Mutating a nanobody against rat beta-crystallin B2

A histidine on a helix of rat beta-crystallin B2, a structural protein of the eye lens, marks the site examined here. Its ring offers both a flat packing surface and hydrogen-bonding atoms, and it lies near a strand of mixed charged and nonpolar residues. All structures and effects on binding described below are inferred by computation, and none has been measured.

The target sequence is: ASDHQTQAGKPQPLNPKIIIFEQENFQGHSHELSGPCPNLKETGMEKAGSVLVQAGPWVGYEQANCKGEQFVFEKGEYPRWDSWTSSRRTDSLSSLRPIKVDSQEHKIILYENPNFTGKKMEIVDDDVPSFHAHGYQEKVSSVRVQSGTWVGYQYPGYRGLQYLLEKGDYKDNSDFGAPHPQVQSVRRIRDMQWHQRGAFHPSS

The starting nanobody is: QLQLVESGGGLVQAGGSMRLSCAASGTISDLVVGWHRQAPGKQRELVAKISRRIKIEDDSVKGRFTISRDNTKNTVYLQMNSLKVEDTAVYYCAAQRIDEGEPSYWGQGTQVTVSS

Predicted starting complex, target first:
Amino acid sequence: ASDHQTQAGKPQPLNPKIIIFEQENFQGHSHELSGPCPNLKETGMEKAGSVLVQAGPWVGYEQANCKGEQFVFEKGEYPRWDSWTSSRRTDSLSSLRPIKVDSQEHKIILYENPNFTGKKMEIVDDDVPSFHAHGYQEKVSSVRVQSGTWVGYQYPGYRGLQYLLEKGDYKDNSDFGAPHPQVQSVRRIRDMQWHQRGAFHPSS
Amino acid sequence: QLQLVESGGGLVQAGGSMRLSCAASGTISDLVVGWHRQAPGKQRELVAKISRRIKIEDDSVKGRFTISRDNTKNTVYLQMNSLKVEDTAVYYCAAQRIDEGEPSYWGQGTQVTVSS
Repeated sequence: ASDHQTQAGKPQPLNPKIIIFEQENFQGHSHELSGPCPNLKETGMEKAGSVLVQAGPWVGYEQANCKGEQFVFEKGEYPRWDSWTSSRRTDSLSSLRPIKVDSQEHKIILYENPNFTGKKMEIVDDDVPSFHAHGYQEKVSSVRVQSGTWVGYQYPGYRGLQYLLEKGDYKDNSDFGAPHPQVQSVRRIRDMQWHQRGAFHPSS
Repeated sequence: QLQLVESGGGLVQAGGSMRLSCAASGTISDLVVGWHRQAPGKQRELVAKISRRIKIEDDSVKGRFTISRDNTKNTVYLQMNSLKVEDTAVYYCAAQRIDEGEPSYWGQGTQVTVSS
């Protein structure tokens, strides 16, 4: 038996499918993917103008090999770059992979300090749009995802930088890709038709 | 107004266990209820909070204490295990509405004394 079954398993959709269009509003050349792509530029893609997720979810990355800023793509339409990122760089999508979805009960523990120490907040089967409203005002430096799949956000209201939190342990903020230990909202991965990314992000 | 009454405190030997109860005079299902403690000469500190699906626990108790609630009895519990002399304090129950920055309701406190 192989100990490398982490890629597949039950959590992934049967037939993941994402289509990247080079222009806004699903115009221009398109690039269809059904599995991990460590470097989108090697497929001939020049830029990402819009994204259609037919079966997901997916995570995109600013840099090749799943590095840099993270962009969560759930089933649905992303007609402009500001639909999936708070940054203003439309040419920053360089790699993609399907998200490992754990559909069991969703349980996450967030810790103030690295290595699972300090004040902690445990969340079971709920979305938390404001940590502050529940009395958690501290940093988040480590995270333990006991079940389910989550997205952490830099600011309340599911705003700012996005941090995919798949089942497993994240001993410090670099483990979940955060440049600073600032996470102020978190939600469960699900069908995105009512989760509007960029729907009212009037930055610039 | 909502009243909170703590019980279950007392004297216990180090290494022992104790359960504190906080009985509320009204429904607590939509409130954040927590335990705070104040040791002699120290500032009052949060121990744990609970709402419907969220628990917040302070590091000072290193996983030895567990908060829970029983909505049918409007009661919140603090199960304290592996007690240490350092846990000696007055334990206060406090409650707040979600979106409030601090508790609006406080109990009178219950003394917990851990002897060696």

Residues are numbered sequentially along each chain, without an antibody scheme. In the starting model, the binder's CDR2 loop runs along the target strand, with R53, K55 and E57 forming backbone hydrogen bonds to target V124, E122 and K120, respectively. CDR3 meets the helix at target A133 and H134. Each round mutates the working design, the best so far, and is compared with it.

Round 1, I54H/I98Q, is far inferior by the score. In CDR2, I54 had rested against target M121, I123, V128 and H134, while I98 in CDR3 also touched H134. The mutant cannot be placed reliably. Polar side chains probably suit this largely nonpolar patch poorly, though the two effects cannot be separated.

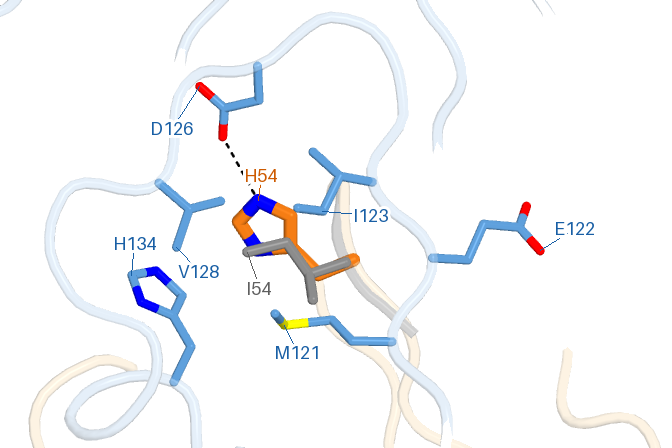
I54H is shown near target M121, I123, V128 and H134, with the old side chain gray, the new one orange and target residues blue. Only one of the repeated predictions is pictured each time, with dashes for its possible hydrogen bonds; some don't hold up in repeat predictions, and the text doesn't count them.

K49S/I56Q, both in CDR2, proves far inferior in round 2. K49 only grazed target H134 and G135, whereas I56 lay against target K119, M121, G135 and Y136. No dependable pose emerges, plausibly because glutamine cannot reproduce that hydrophobic packing.

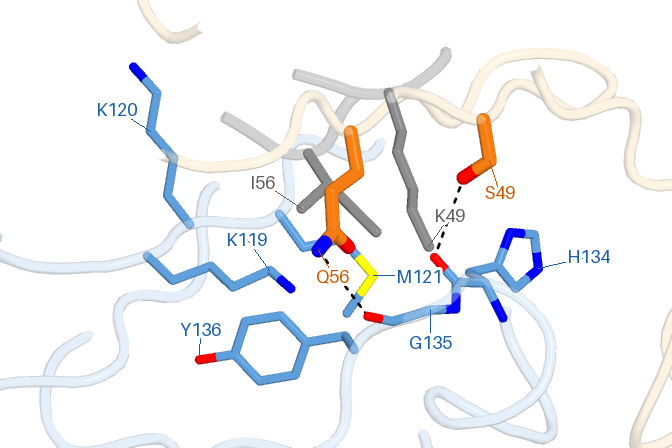
K49S/I56Q is shown with target K119, M121, H134, G135 and Y136.

Round 3 introduces V32I/I98L, which is superior by the score and becomes the working design. V32 in CDR1 had no consistent contact, but the longer I32 reaches target H134, and L98 keeps the CDR3 contact there. Binder S51 gains a hydrogen bond to the same histidine, and D99 now rests on target A133. Fuller enclosure of the ring may explain the pair's gain.

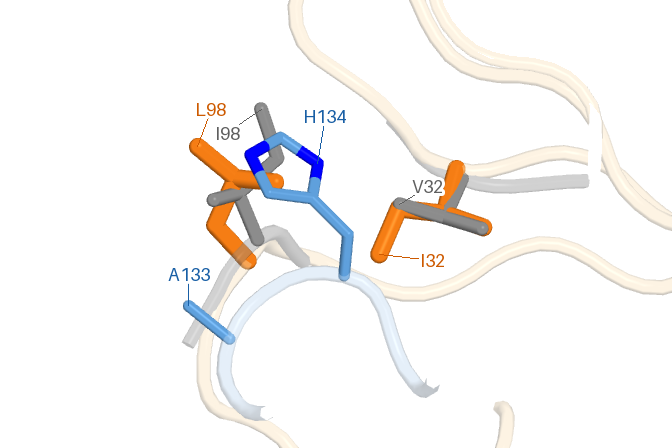
V32I/I98L is shown with target A133 and H134.

By the score, R53Y/I54Q in round 4 is far inferior. R53 had touched target V124 and D126 and formed a salt bridge with target D125, while I54 covered the nonpolar patch. The binder's placement becomes uncertain, as it did in the other pair that made position 54 polar.

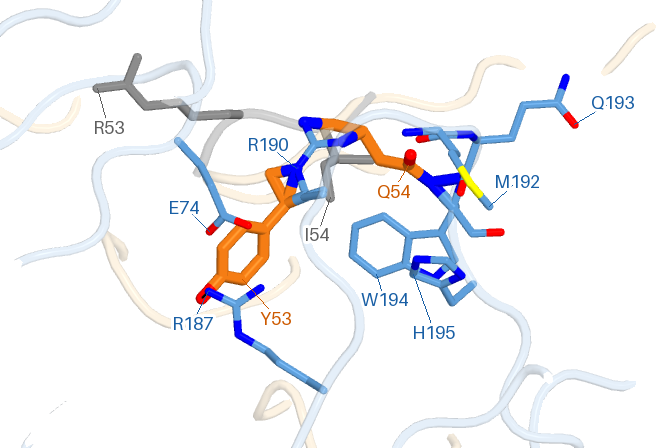
R53Y/I54Q is shown with target E74, R187, R190 and W194, the old binder overlaid on the new pose.

Round 5 tests D58Q/D99W and finds it far inferior. Q58 in CDR2 settles against target K119, which D58 only brushed. In CDR3, however, W99 loses both the backbone hydrogen bond and the packing that D99 had with target A133. Binder D59 also loses its bond to target G118, and L98 leaves target H134. These losses at both ends of the interface probably outweigh the new contact.

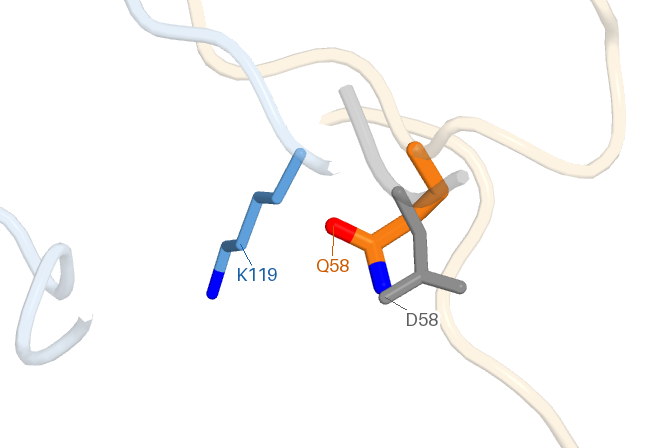
D58Q is shown beside target K119.

G101D, in round 6, leaves the score about level and is not kept. This CDR3 position goes from no lasting contact to a glancing one with target Q137, while D99 stops packing against target A133. Position 101 appears peripheral.

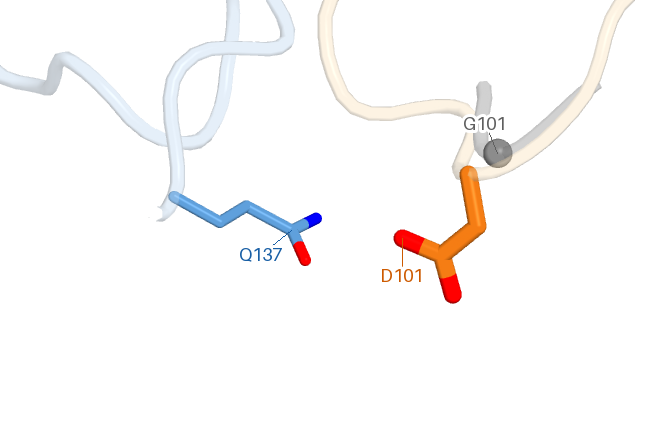
G101D is shown beside target Q137.

In round 7, K55F is on a par with the working design. Phenylalanine preserves the backbone bond to target E122 and adds packing against target E122 and V124, and S51 now leans on target H134. The added contacts bring no clear benefit, and K55 stays.

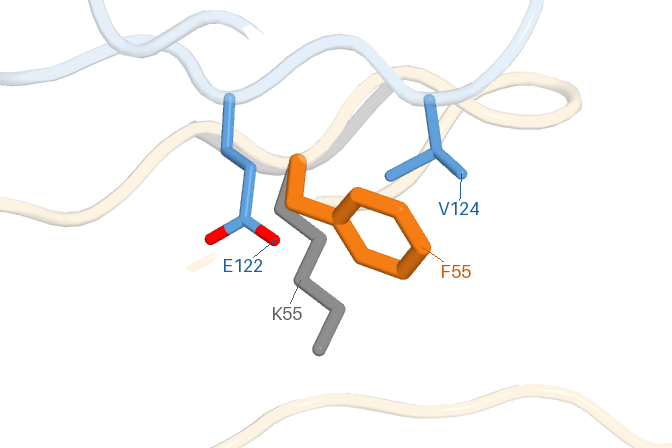
K55F is shown with target E122 and V124.

The round 8 pair, K55Q/D58Y, is inferior by a wide margin. K55 had bonded to target E122 through its backbone, and D58 hardly reached target K119. These modest side-chain roles do not explain why the mutant lacks a reliable pose.

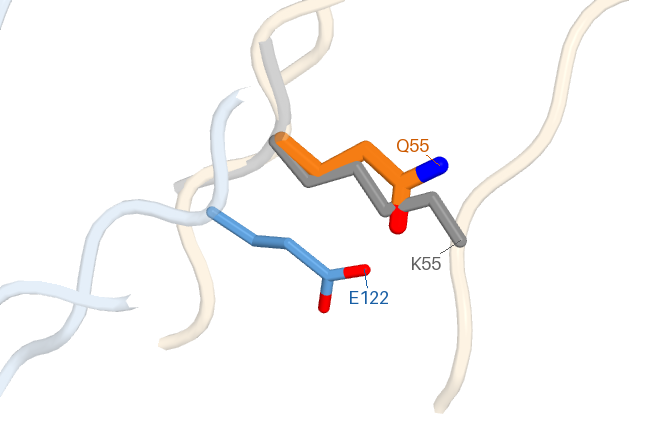
K55Q is shown beside target E122.

Round 9 makes K49Y/S51A in CDR2, with a far inferior result. K49 had lain against target G135, and S51 had hydrogen-bonded to target H134. Alanine lacks the hydroxyl for that bond and tyrosine may crowd the neighboring target loop, either of which could account for the unresolved placement.

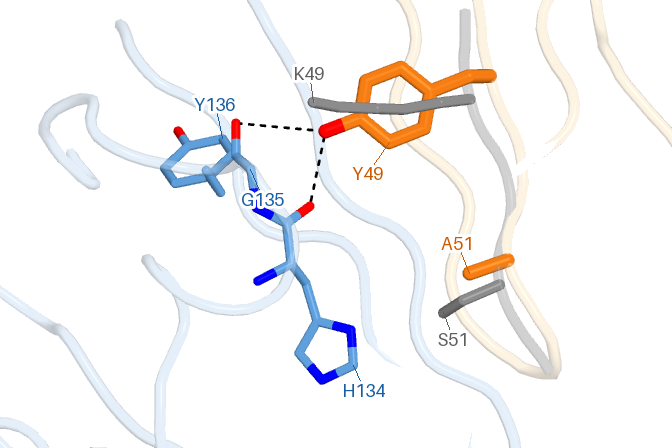
K49Y/S51A is shown with target H134, G135 and Y136.

E57Y/E100N scores about the same in round 10 and is set aside. Y57 retains the backbone bond and packing with target K120 but gives up the salt bridge, and CDR3 position 100 has no stable contact in either form. R53 shifts from target V124 toward D126, D127 and V128, while I56 loses target M121. Gains and losses may cancel.

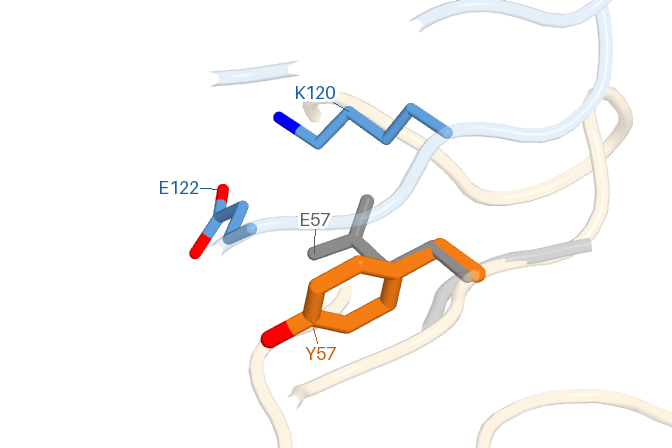
E57Y is shown with target K120 and E122.

R53F, tested alone in round 11, is probably inferior. The backbone bond to target V124 and the contact with target D126 survive, but the packing against V124 and the salt bridge to target D125 do not. S51 also loses its bond to target H134. An arginine seems better matched to this acidic stretch than an uncharged ring.

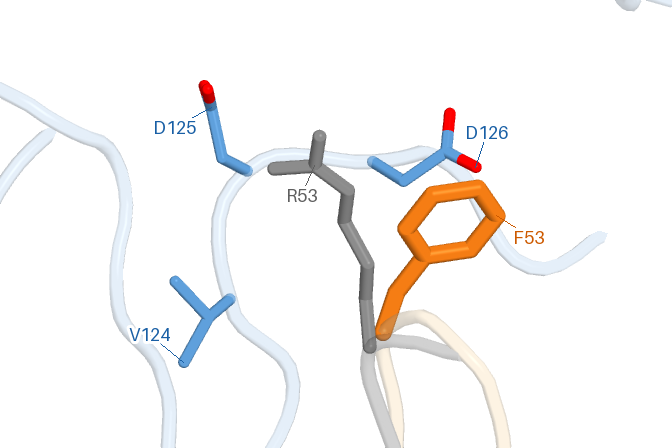
R53F is shown with target V124, D125 and D126.

Round 12, K49Q/K55N, is inferior by the score. Q49 exchanges packing against target G135 for a hydrogen bond to the backbone of target H134, whose contact with S51 also grows. N55 keeps the backbone bond to target E122. The contacts give no clear cause, although losing two positive charges near an acidic strand may contribute.

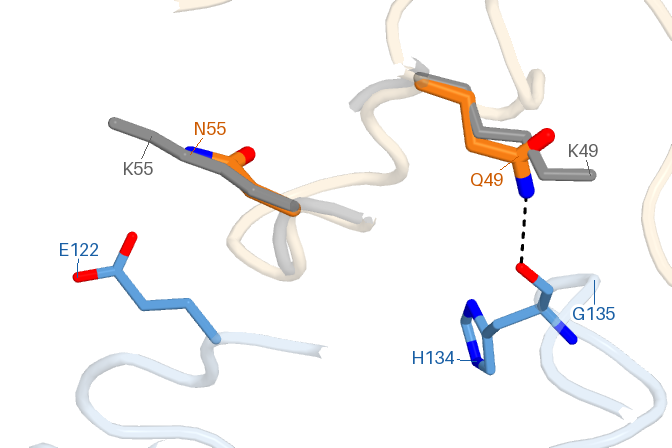
K49Q/K55N is shown with target E122, H134 and G135.

With K55F/D99G, round 13 yields a far superior design, and both mutations are carried forward. F55 adds packing to its backbone bond with target E122, and G99 keeps the backbone bond to target A133 while giving up the packing there. S51 gains contact with target H134, and E57 loses its salt bridge to target K120. Since K55F alone was neutral, the gain appears to need D99G, by itself or together with F55. Removing a carboxylate from beside the helix may help, but the contacts do not establish this.

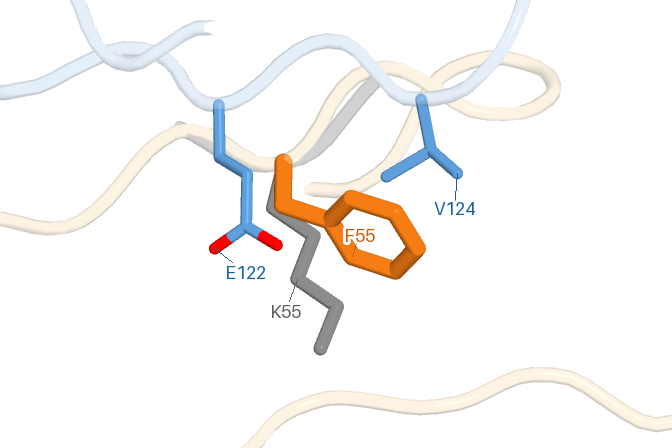
K55F is shown with target E122 and V124.

In round 14, I54W/I56D is far inferior by the score. The two isoleucines had flanked target M121, with I54 also reaching target I123, V128 and H134, and I56 reaching target K119, G135 and Y136. A bulky ring and a charge probably fit these surfaces badly, and no trustworthy pose remains.

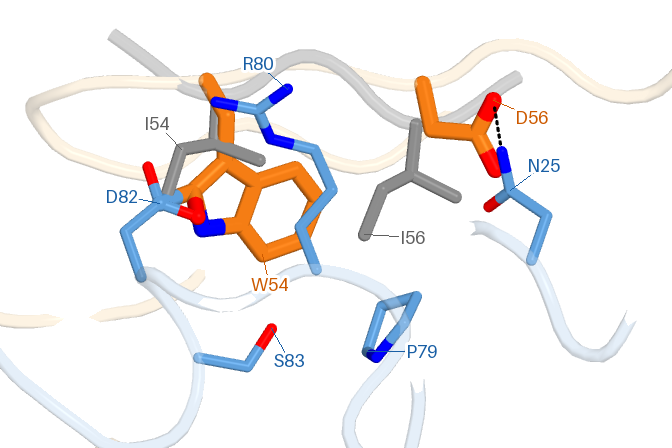
I54W/I56D is shown with target N25, P79, R80 and D82, the old binder overlaid on the new pose.

Round 15 applies E57Y alone, which is superior and joins the working design. Like glutamate, tyrosine holds target K120 by a backbone bond and packing. Framework K62 now also touches that lysine and bonds to the backbone of target F116, which may underlie the gain. Unlike in round 10, there is no salt bridge left to sacrifice at position 57, though the two designs also differ elsewhere.

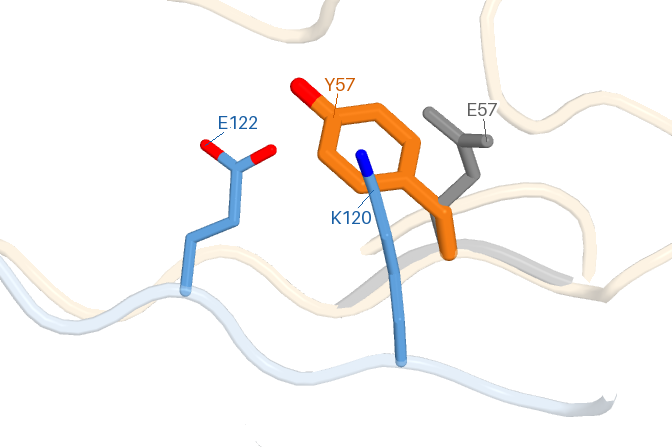
E57Y is shown with target K120 and E122.

The score is essentially unchanged by G99F/E100Q in round 16, and the pair is not adopted. F99 keeps the backbone bond to target A133 and adds packing, position 100 still has no regular partner, and I56 loses target G135. Tolerance of phenylalanine suggests that glycine's small size is not essential at position 99.

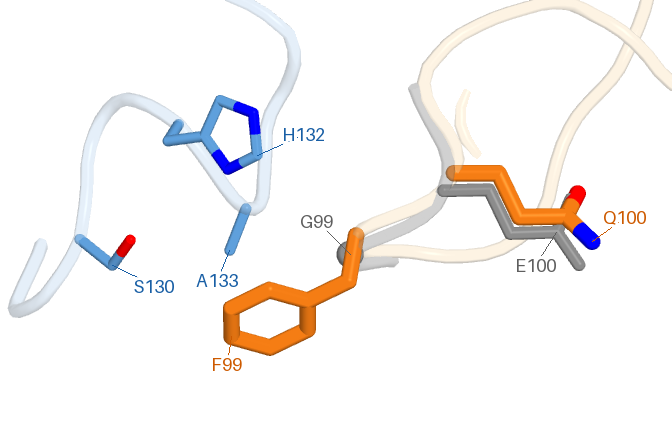
G99F/E100Q is shown with target S130, H132 and A133.

R53F/I56G comes out far inferior in round 17. R53 had formed a salt bridge with target E105 and hydrogen bonds with target V124, and glycine removes the whole side chain that covered target M121 and Y136. The pose becomes unreliable. Because R53F alone kept its pose in an earlier design, I56G is the likelier cause.

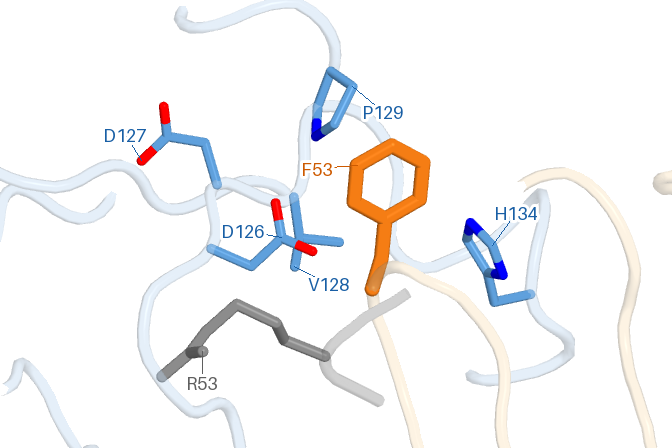
R53F is shown with target D126, D127, V128 and H134, the old binder overlaid on the new pose.

Round 18 tests R52G in CDR2, which roughly ties with the working design and is not retained. Glycine forfeits a salt bridge to target D126 and a bond to the backbone of target D127. R53 moves against D126 and loses target E105, while I56 and K62 also shed contacts. The contacts do not explain why this costs so little.

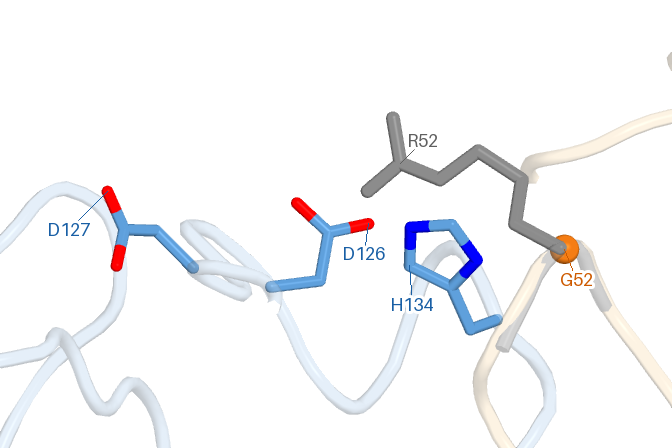
R52G is shown with target D126, D127 and H134.

In round 19, K49F/I56D is far inferior by the score. Phenylalanine cannot replace the hydrogen bond from K49 to the backbone of target G135, and aspartate puts a charge where I56 met target M121 and Y136. As with every pair that replaces I56, the binder has no convincing placement.

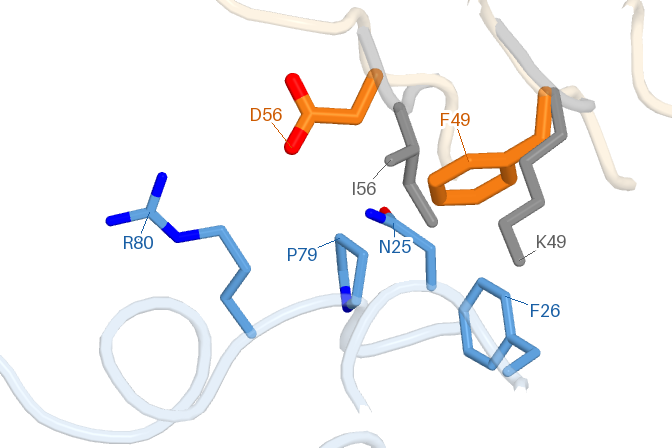
K49F/I56D is shown with target N25, F26, P79 and R80, the old binder overlaid on the new pose.

The best design overall is that of round 15, V32I/K55F/E57Y/I98L/D99G. It is far superior to the start by the score, and its interface is predicted with confidence.

Its sequence is: QLQLVESGGGLVQAGGSMRLSCAASGTISDLIVGWHRQAPGKQRELVAKISRRIFIYDDSVKGRFTISRDNTKNTVYLQMNSLKVEDTAVYYCAAQRLGEGEPSYWGQGTQVTVSS

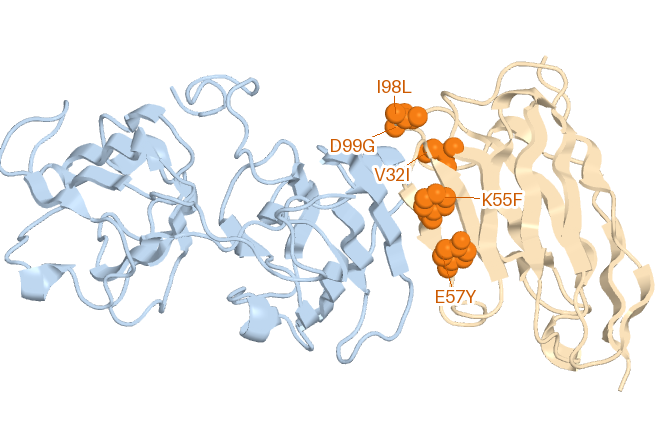
The final complex is shown with the target pale blue, the binder pale orange and side chains that differ from the start as orange spheres.

The predictions favor a binder whose backbone at positions 53, 55 and 57 pairs with target V124, E122 and K120, and whose isoleucines at 54 and 56 cover the nonpolar surface around target M121. Arginine is probably preferable at 53, near the target's acidic residues. Aromatic side chains suit 55 and 57, although their predicted value depends on the rest of the sequence. Around target H134, the favored arrangement combines aliphatic residues at 32 and 98 with a serine hydroxyl at 51 and lysine at 49. Position 99 does best uncharged and with its backbone bonded to target A133, while framework D59 and K62 extend the interface to the target loop at G118 and F116.

The predictions disfavor polar, charged or very differently sized replacements at 54 and 56, and changes that pull CDR3 off the helix. Replacing K49, S51 or D58 also calls for caution, though all these warnings rest on paired mutations. Salt bridges from positions 52 and 57 appear dispensable, so predicted binding seems to rest mainly on backbone pairing and well-fitted nonpolar packing.